Designing a minibinder for a cyanobacterial SH3b domain

The binder covers a patch of strands and loops on an SH3b domain-containing protein from Cyanophyceae. Aliphatic side chains, prolines and a tyrosine make this surface largely nonpolar, with aspartates and lysines adding charge.

Target sequence: MFNFNKKLTAIAFSTLIATGGTLPVVAAQAQTPAEKLCRLRPGINPVCTVLVTARVGVNIRSGPGSNYKKIGTIPYQYDVNVRVRKSSRDWVKLADAPGWIHSKHLQMAGD

Starting binder: QPPVRILEVEVREVDGGRWYLVRTDRYPPALAYQRGDRFIAFRPRPASPSDEPQRPDLELAPDGRLYYRVGDDYIELTPEMRRRVRQ

A model of the two together, with the target as the first chain:
């Protein structure tokens, strides 16, 4: 069971010339908000520079979720380097220090 | 003009190191993480190139003293200032 709270593409594409076989079904996974923020592509996992856009700043959490302990704050208008992990969904990991921040409070530094 | 005044030094212990957030009377907060001899200072985005001298920073001296710096102001964050404010 895929534990993703996101749209699934119902269209399966198959191009197969086969005798007596069945195609395996490959489930598509939607991009997370963090992946969309950093415009990630397959095979690329770079450090992504983002800007804090929340005026009160963004909480730094001890894990990827609002139920994790707050361990700090990044102020408004700071650039920070982050890495995106698909398992962390909306949350991005700070690249240079411990903690996670929510992508909804961020934009790409170039935007 | 009067010297910069440090209003608050917030320290949080995380992953064997410390986050520092320093608020002053006139500049954006300064932010850094220290673990052992590794020190990572975060700086606010400058509004223009001419704002670079007015960007606050935190520096770790070789002797282990921690300083707040902006422009020509250079102020030690004393051990008393850095004592835990939050648990």
């Amino acid at each position: 069971m895929f534990n993703f709270n996101k749209k699934l593409t119902a269209i399966a594409f198959s191009t197969l010339i086969a005798t007596g076989g069945t195609l395996p079904v490959v489930a598509a996974q939607a991009q997370t908000p963090a992946e969309k923020l950093c415009r990630l592509r397959p095979g690329i996992n770079p450090v992504c520079t983002v800007l804090v856009t929340a005026r009160v700043g963004v909480n730094i959490r001890s894990g990827p979720g609002s139920n994790y302990k707050k361990i700090g704050t990044i102020p408004y208008q700071y650039d920070v380097n982050v890495r995106v992990r698909k398992s962390s969904r909306d949350w991005v990991k700070l690249a240079d220090a411990p903690g996670w921040i929510h992508s909804k409070h961020l934009q790409m530094a170039g935007d | 003009q009067p010297p910069v005044r440090i209003l608050e030094v917030e320290v949080r212990e995380v992953d064997g190191g410390r986050w520092y957030l320093v608020r002053t009377d006139r500049y954006p907060p300064a932010l850094a993480y220290q673990r052992g001899d590794r020190f990572i200072a975060f700086r606010p985005r400058p509004a223009s190139p001419s704002d670079e001298p007015q960007r606050p920073d935190l520096e770790l001296a070789p002797d282990g003293r921690l300083y707040y710096r902006v422009g020509d102001d250079y102020i030690e964050l004393t051990p008393e200032m850095r004592r835990r404010v939050r648990q």

All structures and changes in binding here come from computation, not experiment. Each round mutates the current lead, initially the starting binder, and is compared with it.

1. What do Pro29Lys, in a loop, and Ile40Leu, in strand 4, do to the design? It ranks far worse. In the lead, Pro29 rests on the target's Pro75 and makes a backbone hydrogen bond to its Tyr78, while Ile40 touches target Asp96. The variant cannot be placed reliably, so its contacts are unknown.

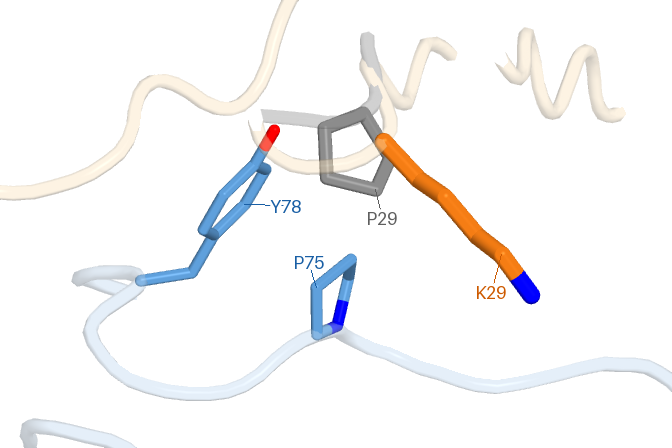
Pro29Lys near target Pro75 and Tyr78, with the old side chain gray, the new one orange and target residues blue. Here and below, any dashes link polar atoms that lie close in one sampled model; a bond that most other predictions lack is treated as absent in the text.

2. How does Pro29Tyr fare with Leu31Phe? Predicted binding is far weaker. Leu31, in strand 3, normally lies against the target's Ile74 and Tyr78. Two aromatic rings may crowd this area, though no dependable model of the complex emerges.

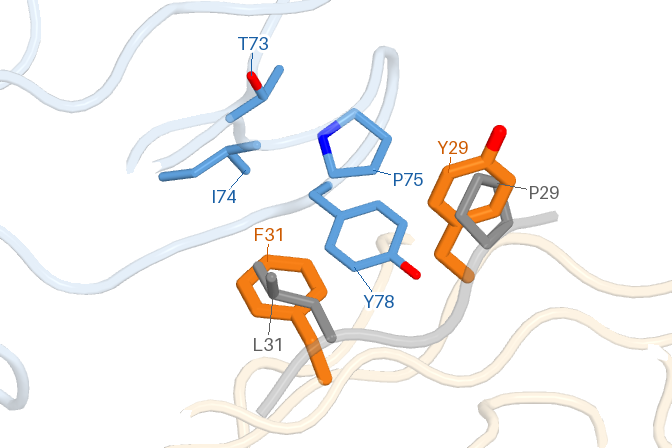
Leu31Phe and Pro29Tyr beside target Ile74, Pro75 and Tyr78.

3. What follows from the loop mutations Asp15Leu and Arg43Leu? The variant scores far below the lead. Asp15 had leaned on target Pro98, while Arg43 only grazed target Tyr78 and Asp79. Those modest contacts do not explain the loss, and the new arrangement is uncertain.

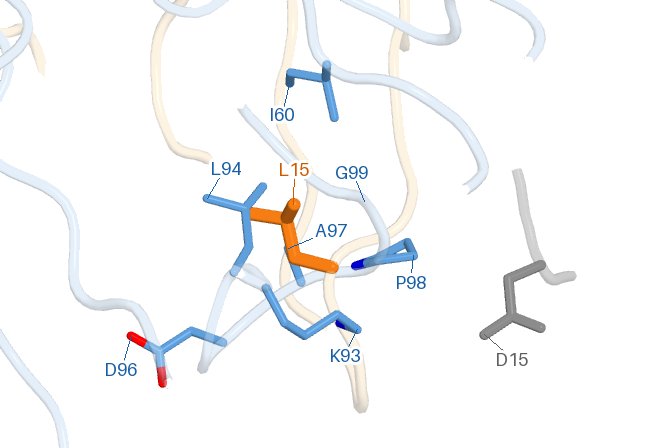
Asp15Leu, overlaid on the earlier design's pose, near target Asp96, Ala97 and Pro98.

4. Is Pro29Glu with Tyr33His helpful or harmful? The pair is predicted to be very harmful. Tyr33, in strand 3, covers the target's Ala97 and Pro98. A smaller, more polar histidine may cover them poorly, but the variant has no trustworthy placement and also loses the proline.

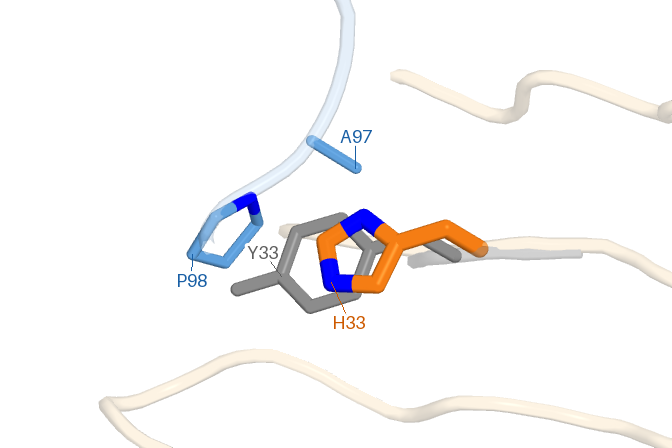
Tyr33His beside target Ala97 and Pro98.

5. Where do Leu31Asp and Ile40Tyr leave predicted binding? It is greatly reduced. The new contacts are unresolved, but aspartate would bring a charge to where leucine met target Ile74, and taking a charge out of water is usually costly.

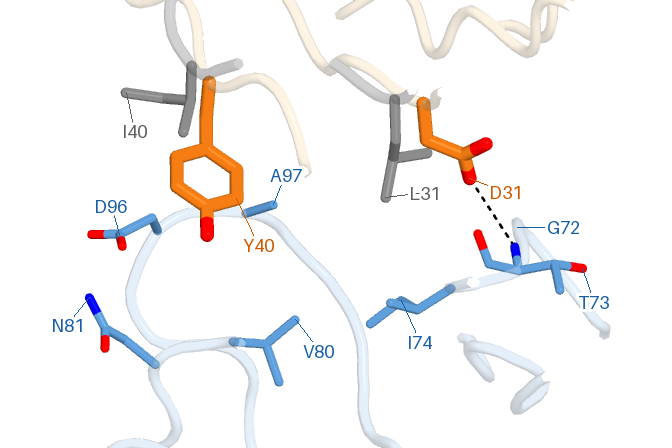
Ile40Tyr and Leu31Asp near target Ile74, Val80 and Asp96.

6. What about Tyr33Arg with Pro44Leu? This ranks far worse, with no reliable binding position. Arginine replaces the ring over target Ala97 and Pro98, and leucine replaces a rigid loop residue against target Tyr78. Either could be responsible.

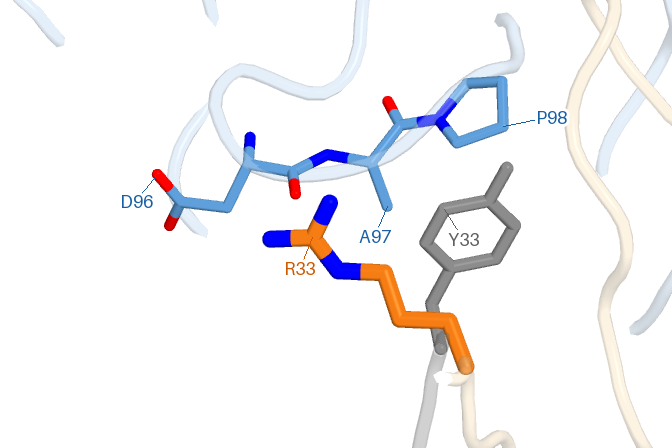
Tyr33Arg, overlaid on the earlier design's pose, near target Asp96, Ala97 and Pro98.

7. How do Val14Ile and Phe42Leu compare with the lead? They score below it. In strand 1, Ile14 keeps valine's contacts with target Ile71 and Pro98. In a loop, Leu42 keeps target Tyr78 and Val80 and adds Ile74. The contacts show no obvious defect, though leucine may fill the space less well than a flat ring.

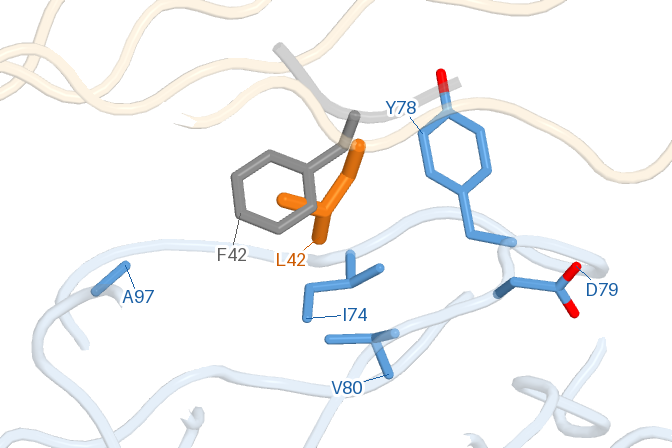
Phe42Leu among target Ile74, Tyr78 and Val80.

8. What happens with Phe39Ile and Ile40Gln, both in strand 4? Predicted binding is stronger, and this becomes the current lead. Position 39 has no lasting target contact before or after. Gln40 still touches target Asp96, and its amide plausibly suits that acidic neighbor better than isoleucine did. Elsewhere, binder Arg43 gains a backbone-to-backbone hydrogen bond with target Asp79, and binder Pro28 meets target Tyr78 as Leu31 and Phe42 leave it. Neither mutation can be credited alone.

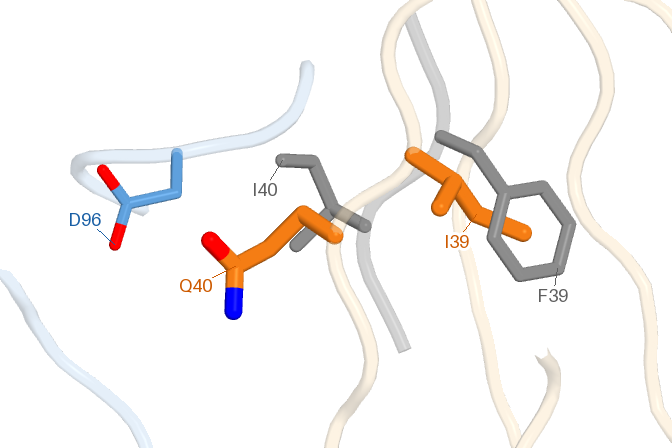
Ile40Gln and Phe39Ile with target Asp96.

9. How does strand 1 take Arg12Leu and Val14Arg? The design ranks worse. Leu12 settles against target Ile71, which Arg12 only brushed. However, Arg14 loses valine's contacts with target Ile71 and Pro98 and approaches the target's Lys69. Lost packing and charge repulsion probably outweigh a new salt bridge from binder Arg55 to target Asp79.

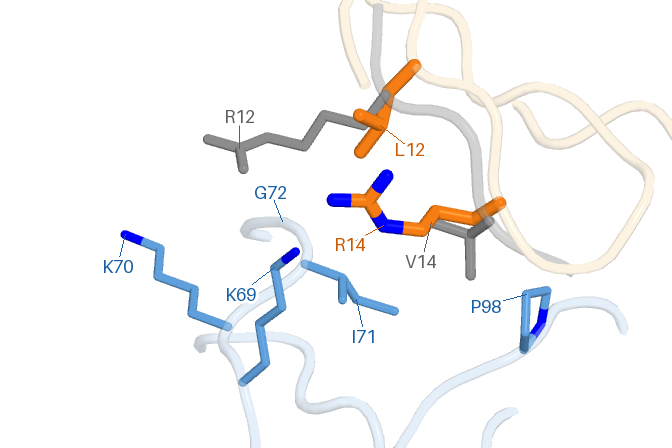
Val14Arg and Arg12Leu near target Lys69, Ile71 and Pro98.

10. What is the effect of Glu8Ser and Arg35Lys? Predicted binding is essentially unchanged, and the lead stays. These positions, in strands 1 and 3, make no persistent target contact in either form.

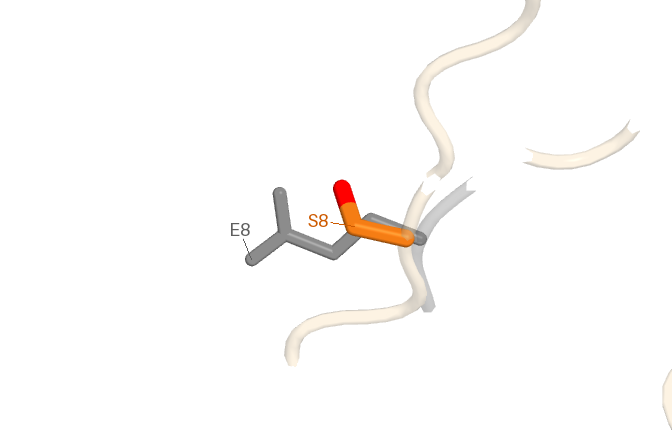
Glu8Ser, with no target residue near enough to draw.

11. How does Pro29Val with Tyr33Met rank? It ranks far worse. Val29 retains the backbone bond to target Tyr78, and Met33 still covers target Ala97 and Pro98. Yet binder Val14 and Asp15 lose target Pro98, Trp19 loses target Ile60, and Arg35 nears the like-charged target Lys93. The mutations seem to disturb the surrounding fit.

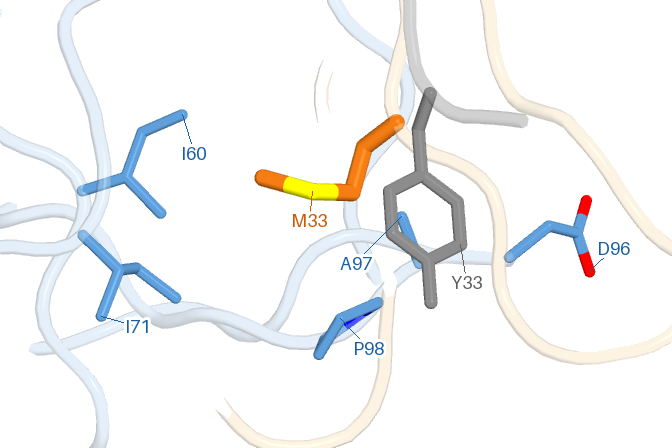
Tyr33Met near target Ile60, Ala97 and Pro98.

12. What comes of Tyr33Asn and Arg45Lys? Predicted binding is much weaker. Asn33 reaches target Ala97 but no longer Pro98. In its loop, Lys45 keeps target Leu51 and the backbone bond to Gln77, but loses arginine's salt bridge to target Asp79 and its contacts with Ala109. Both replacements are shorter, which may account for the losses.

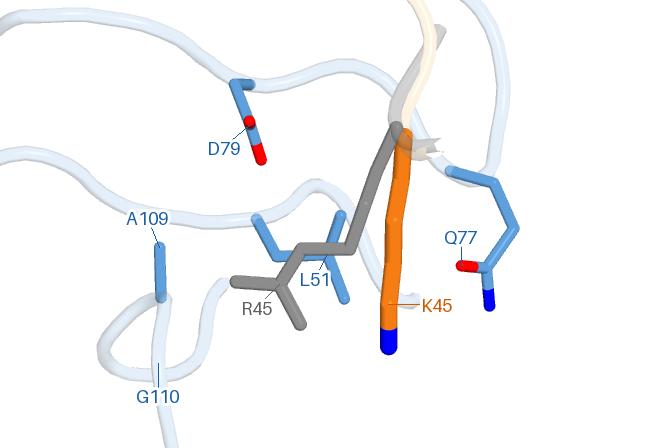
Arg45Lys among target Leu51, Gln77, Asp79 and Ala109.

13. Do Trp19Tyr and Val70Ala score above or below the lead? They score above it and are carried forward. In strand 2, Tyr19 keeps target Ile60 and Ala97, trades Leu94 for Pro98, and hydrogen-bonds to that proline's backbone. Binder Phe42 picks up target Leu94. Position 70, in strand 6, makes no stable contact, so tyrosine is the likelier cause, though it is not tested alone.

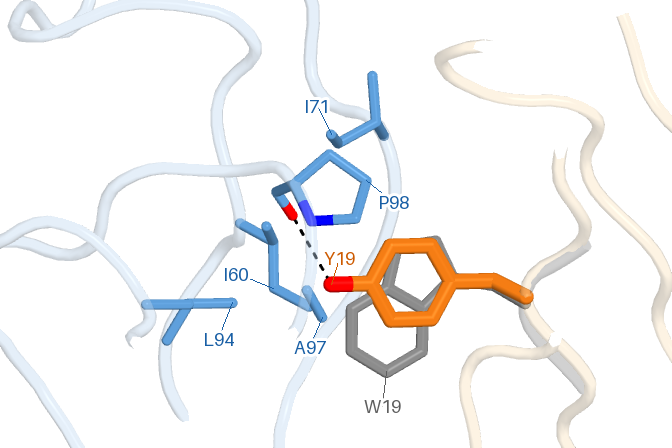
Trp19Tyr among target Ile60, Leu94, Ala97 and Pro98.

14. What if Tyr33Arg is paired with Pro28Val? Predicted binding is sharply reduced. The lead's loop residue Pro28 touches target Tyr78, and the variant yields no credible complex. Together with round 6, this suggests that arginine is ill suited to the target's nonpolar Ala97 and Pro98.

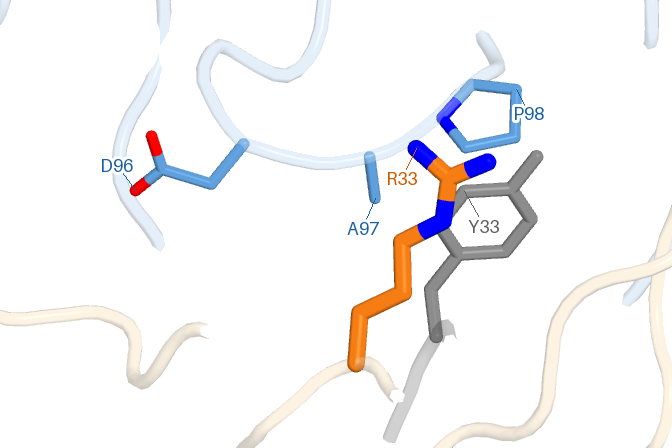
Tyr33Arg beside target Asp96, Ala97 and Pro98.

15. How do Tyr33Asp and Phe42Ile fare? They rank far worse, with the binder's position unresolved. Phe42 had nestled among target Ile74, Val80, Leu94 and Ala97. Isoleucine may fit there poorly, and Asp33 would put a charge against nonpolar surface.

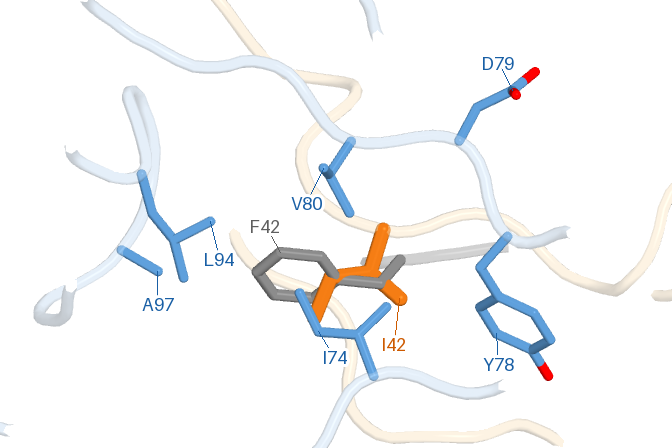
Phe42Ile among target Ile74, Val80, Leu94 and Ala97.

16. What do Pro28Leu and Gln40Lys bring? Predicted binding is weaker. Lys40 adds a salt bridge to target Asp96, but Leu28 only skims the target's Tyr78, where proline had packed, and binder Arg12 approaches target Lys70. The new ion pair apparently does not make up for the other changes.

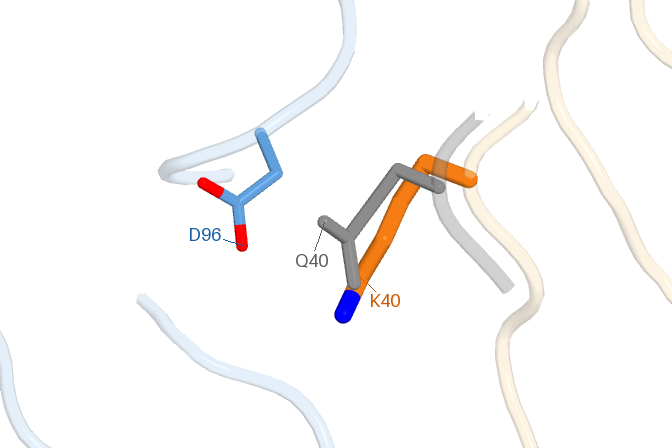
Gln40Lys beside target Asp96.

17. Where does Pro29Glu with Phe42Leu land? It scores far below the lead. Glu29 keeps the backbone bond to target Tyr78 and touches Pro75, while Leu42 gains target Tyr78 but gives up Leu94 and Ala97. Binder Pro28 also loses target Tyr78. A looser loop and a smaller side chain at 42 may both contribute.

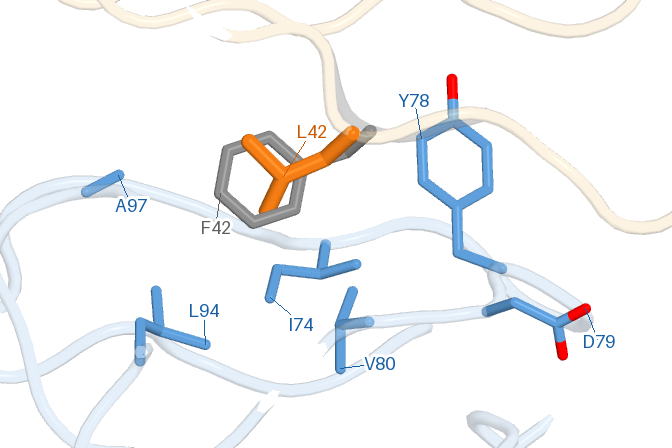
Phe42Leu near target Tyr78, Val80, Leu94 and Ala97.

18. Are Ala30Met and Arg43Lys helpful, harmless or harmful? Together they are predicted to be very harmful. Position 30, in strand 3, still only grazes target Tyr78, and Lys43 preserves the backbone bond to target Asp79. The contacts leave this result unexplained.

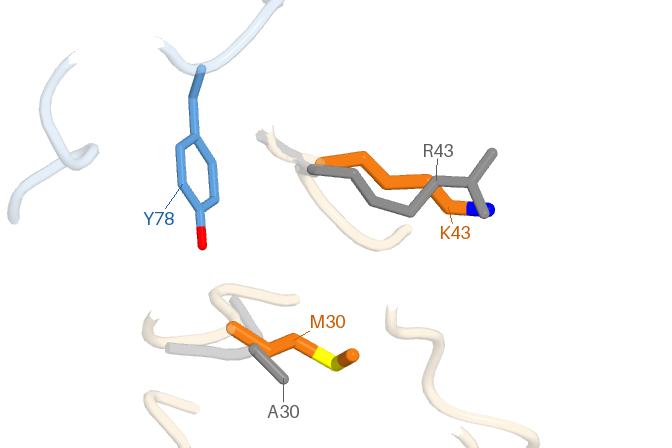
Arg43Lys and Ala30Met with target Tyr78.

19. What results from Val14Ala and Ala47Thr? Predicted binding is improved, and both are kept. Ala14 holds target Ile71 but releases Pro98, while loop position 47 has no regular contact either way. Binder Tyr19 now reaches target Ile71, and Arg12 lies against target Lys70 despite their like charges. Binder Pro28 and Phe42 lose target Tyr78 and Ile74, respectively. The smaller alanine may let its neighbors settle closer.

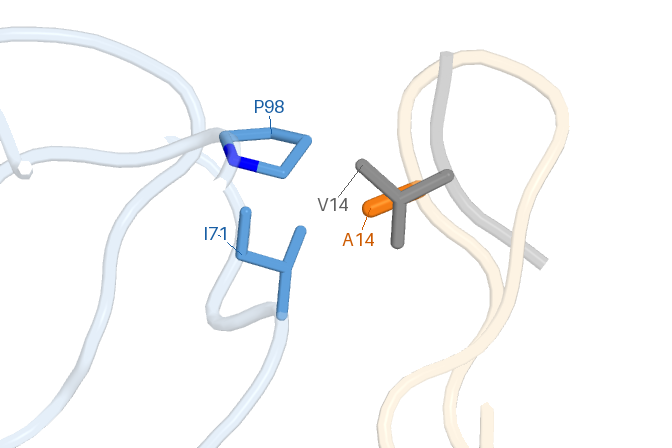
Val14Ala beside target Ile71 and Pro98.

The best design is the lead from round 19, which ranks far better than the start and has a confidently modelled interface. It carries Val14Ala, Trp19Tyr, Phe39Ile, Ile40Gln, Ala47Thr and Val70Ala.

Final binder: QPPVRILEVEVREADGGRYYLVRTDRYPPALAYQRGDRIQAFRPRPTSPSDEPQRPDLELAPDGRLYYRAGDDYIELTPEMRRRVRQ

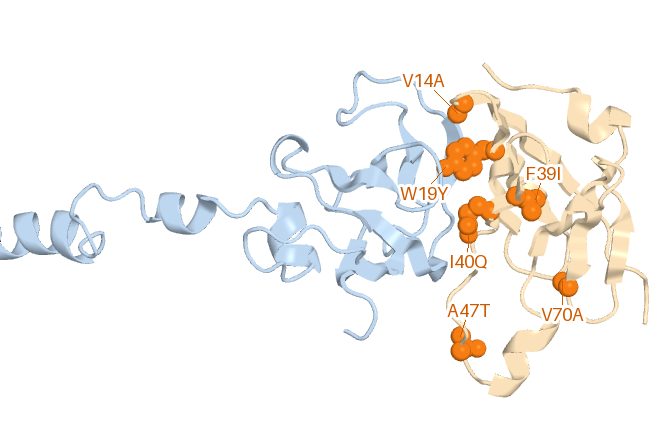
The final complex, with the target pale blue, the binder pale orange and side chains that differ from the start as orange spheres.

The predictions favor a binder that covers this target's nonpolar surface with aromatic rings: Tyr19 and Tyr33 over target Ala97 and Pro98, and Phe42 against target Tyr78, Val80 and Leu94. Binder Leu21, Pro29 and Leu31 supply nonpolar cover for target Pro75. Near the target's acidic residues, the favored arrangement has Gln40 beside Asp96, and the Arg43 backbone and Arg45 side chain engaging Asp79. A small side chain appears to suit binder position 14.

The predictions disfavor replacing the binder's Pro29, Tyr33 or Phe42, placing charges against nonpolar patches, and assuming that lysine can stand in for arginine at 43 or 45. Because every mutation comes with a partner, each single-position preference remains an inference.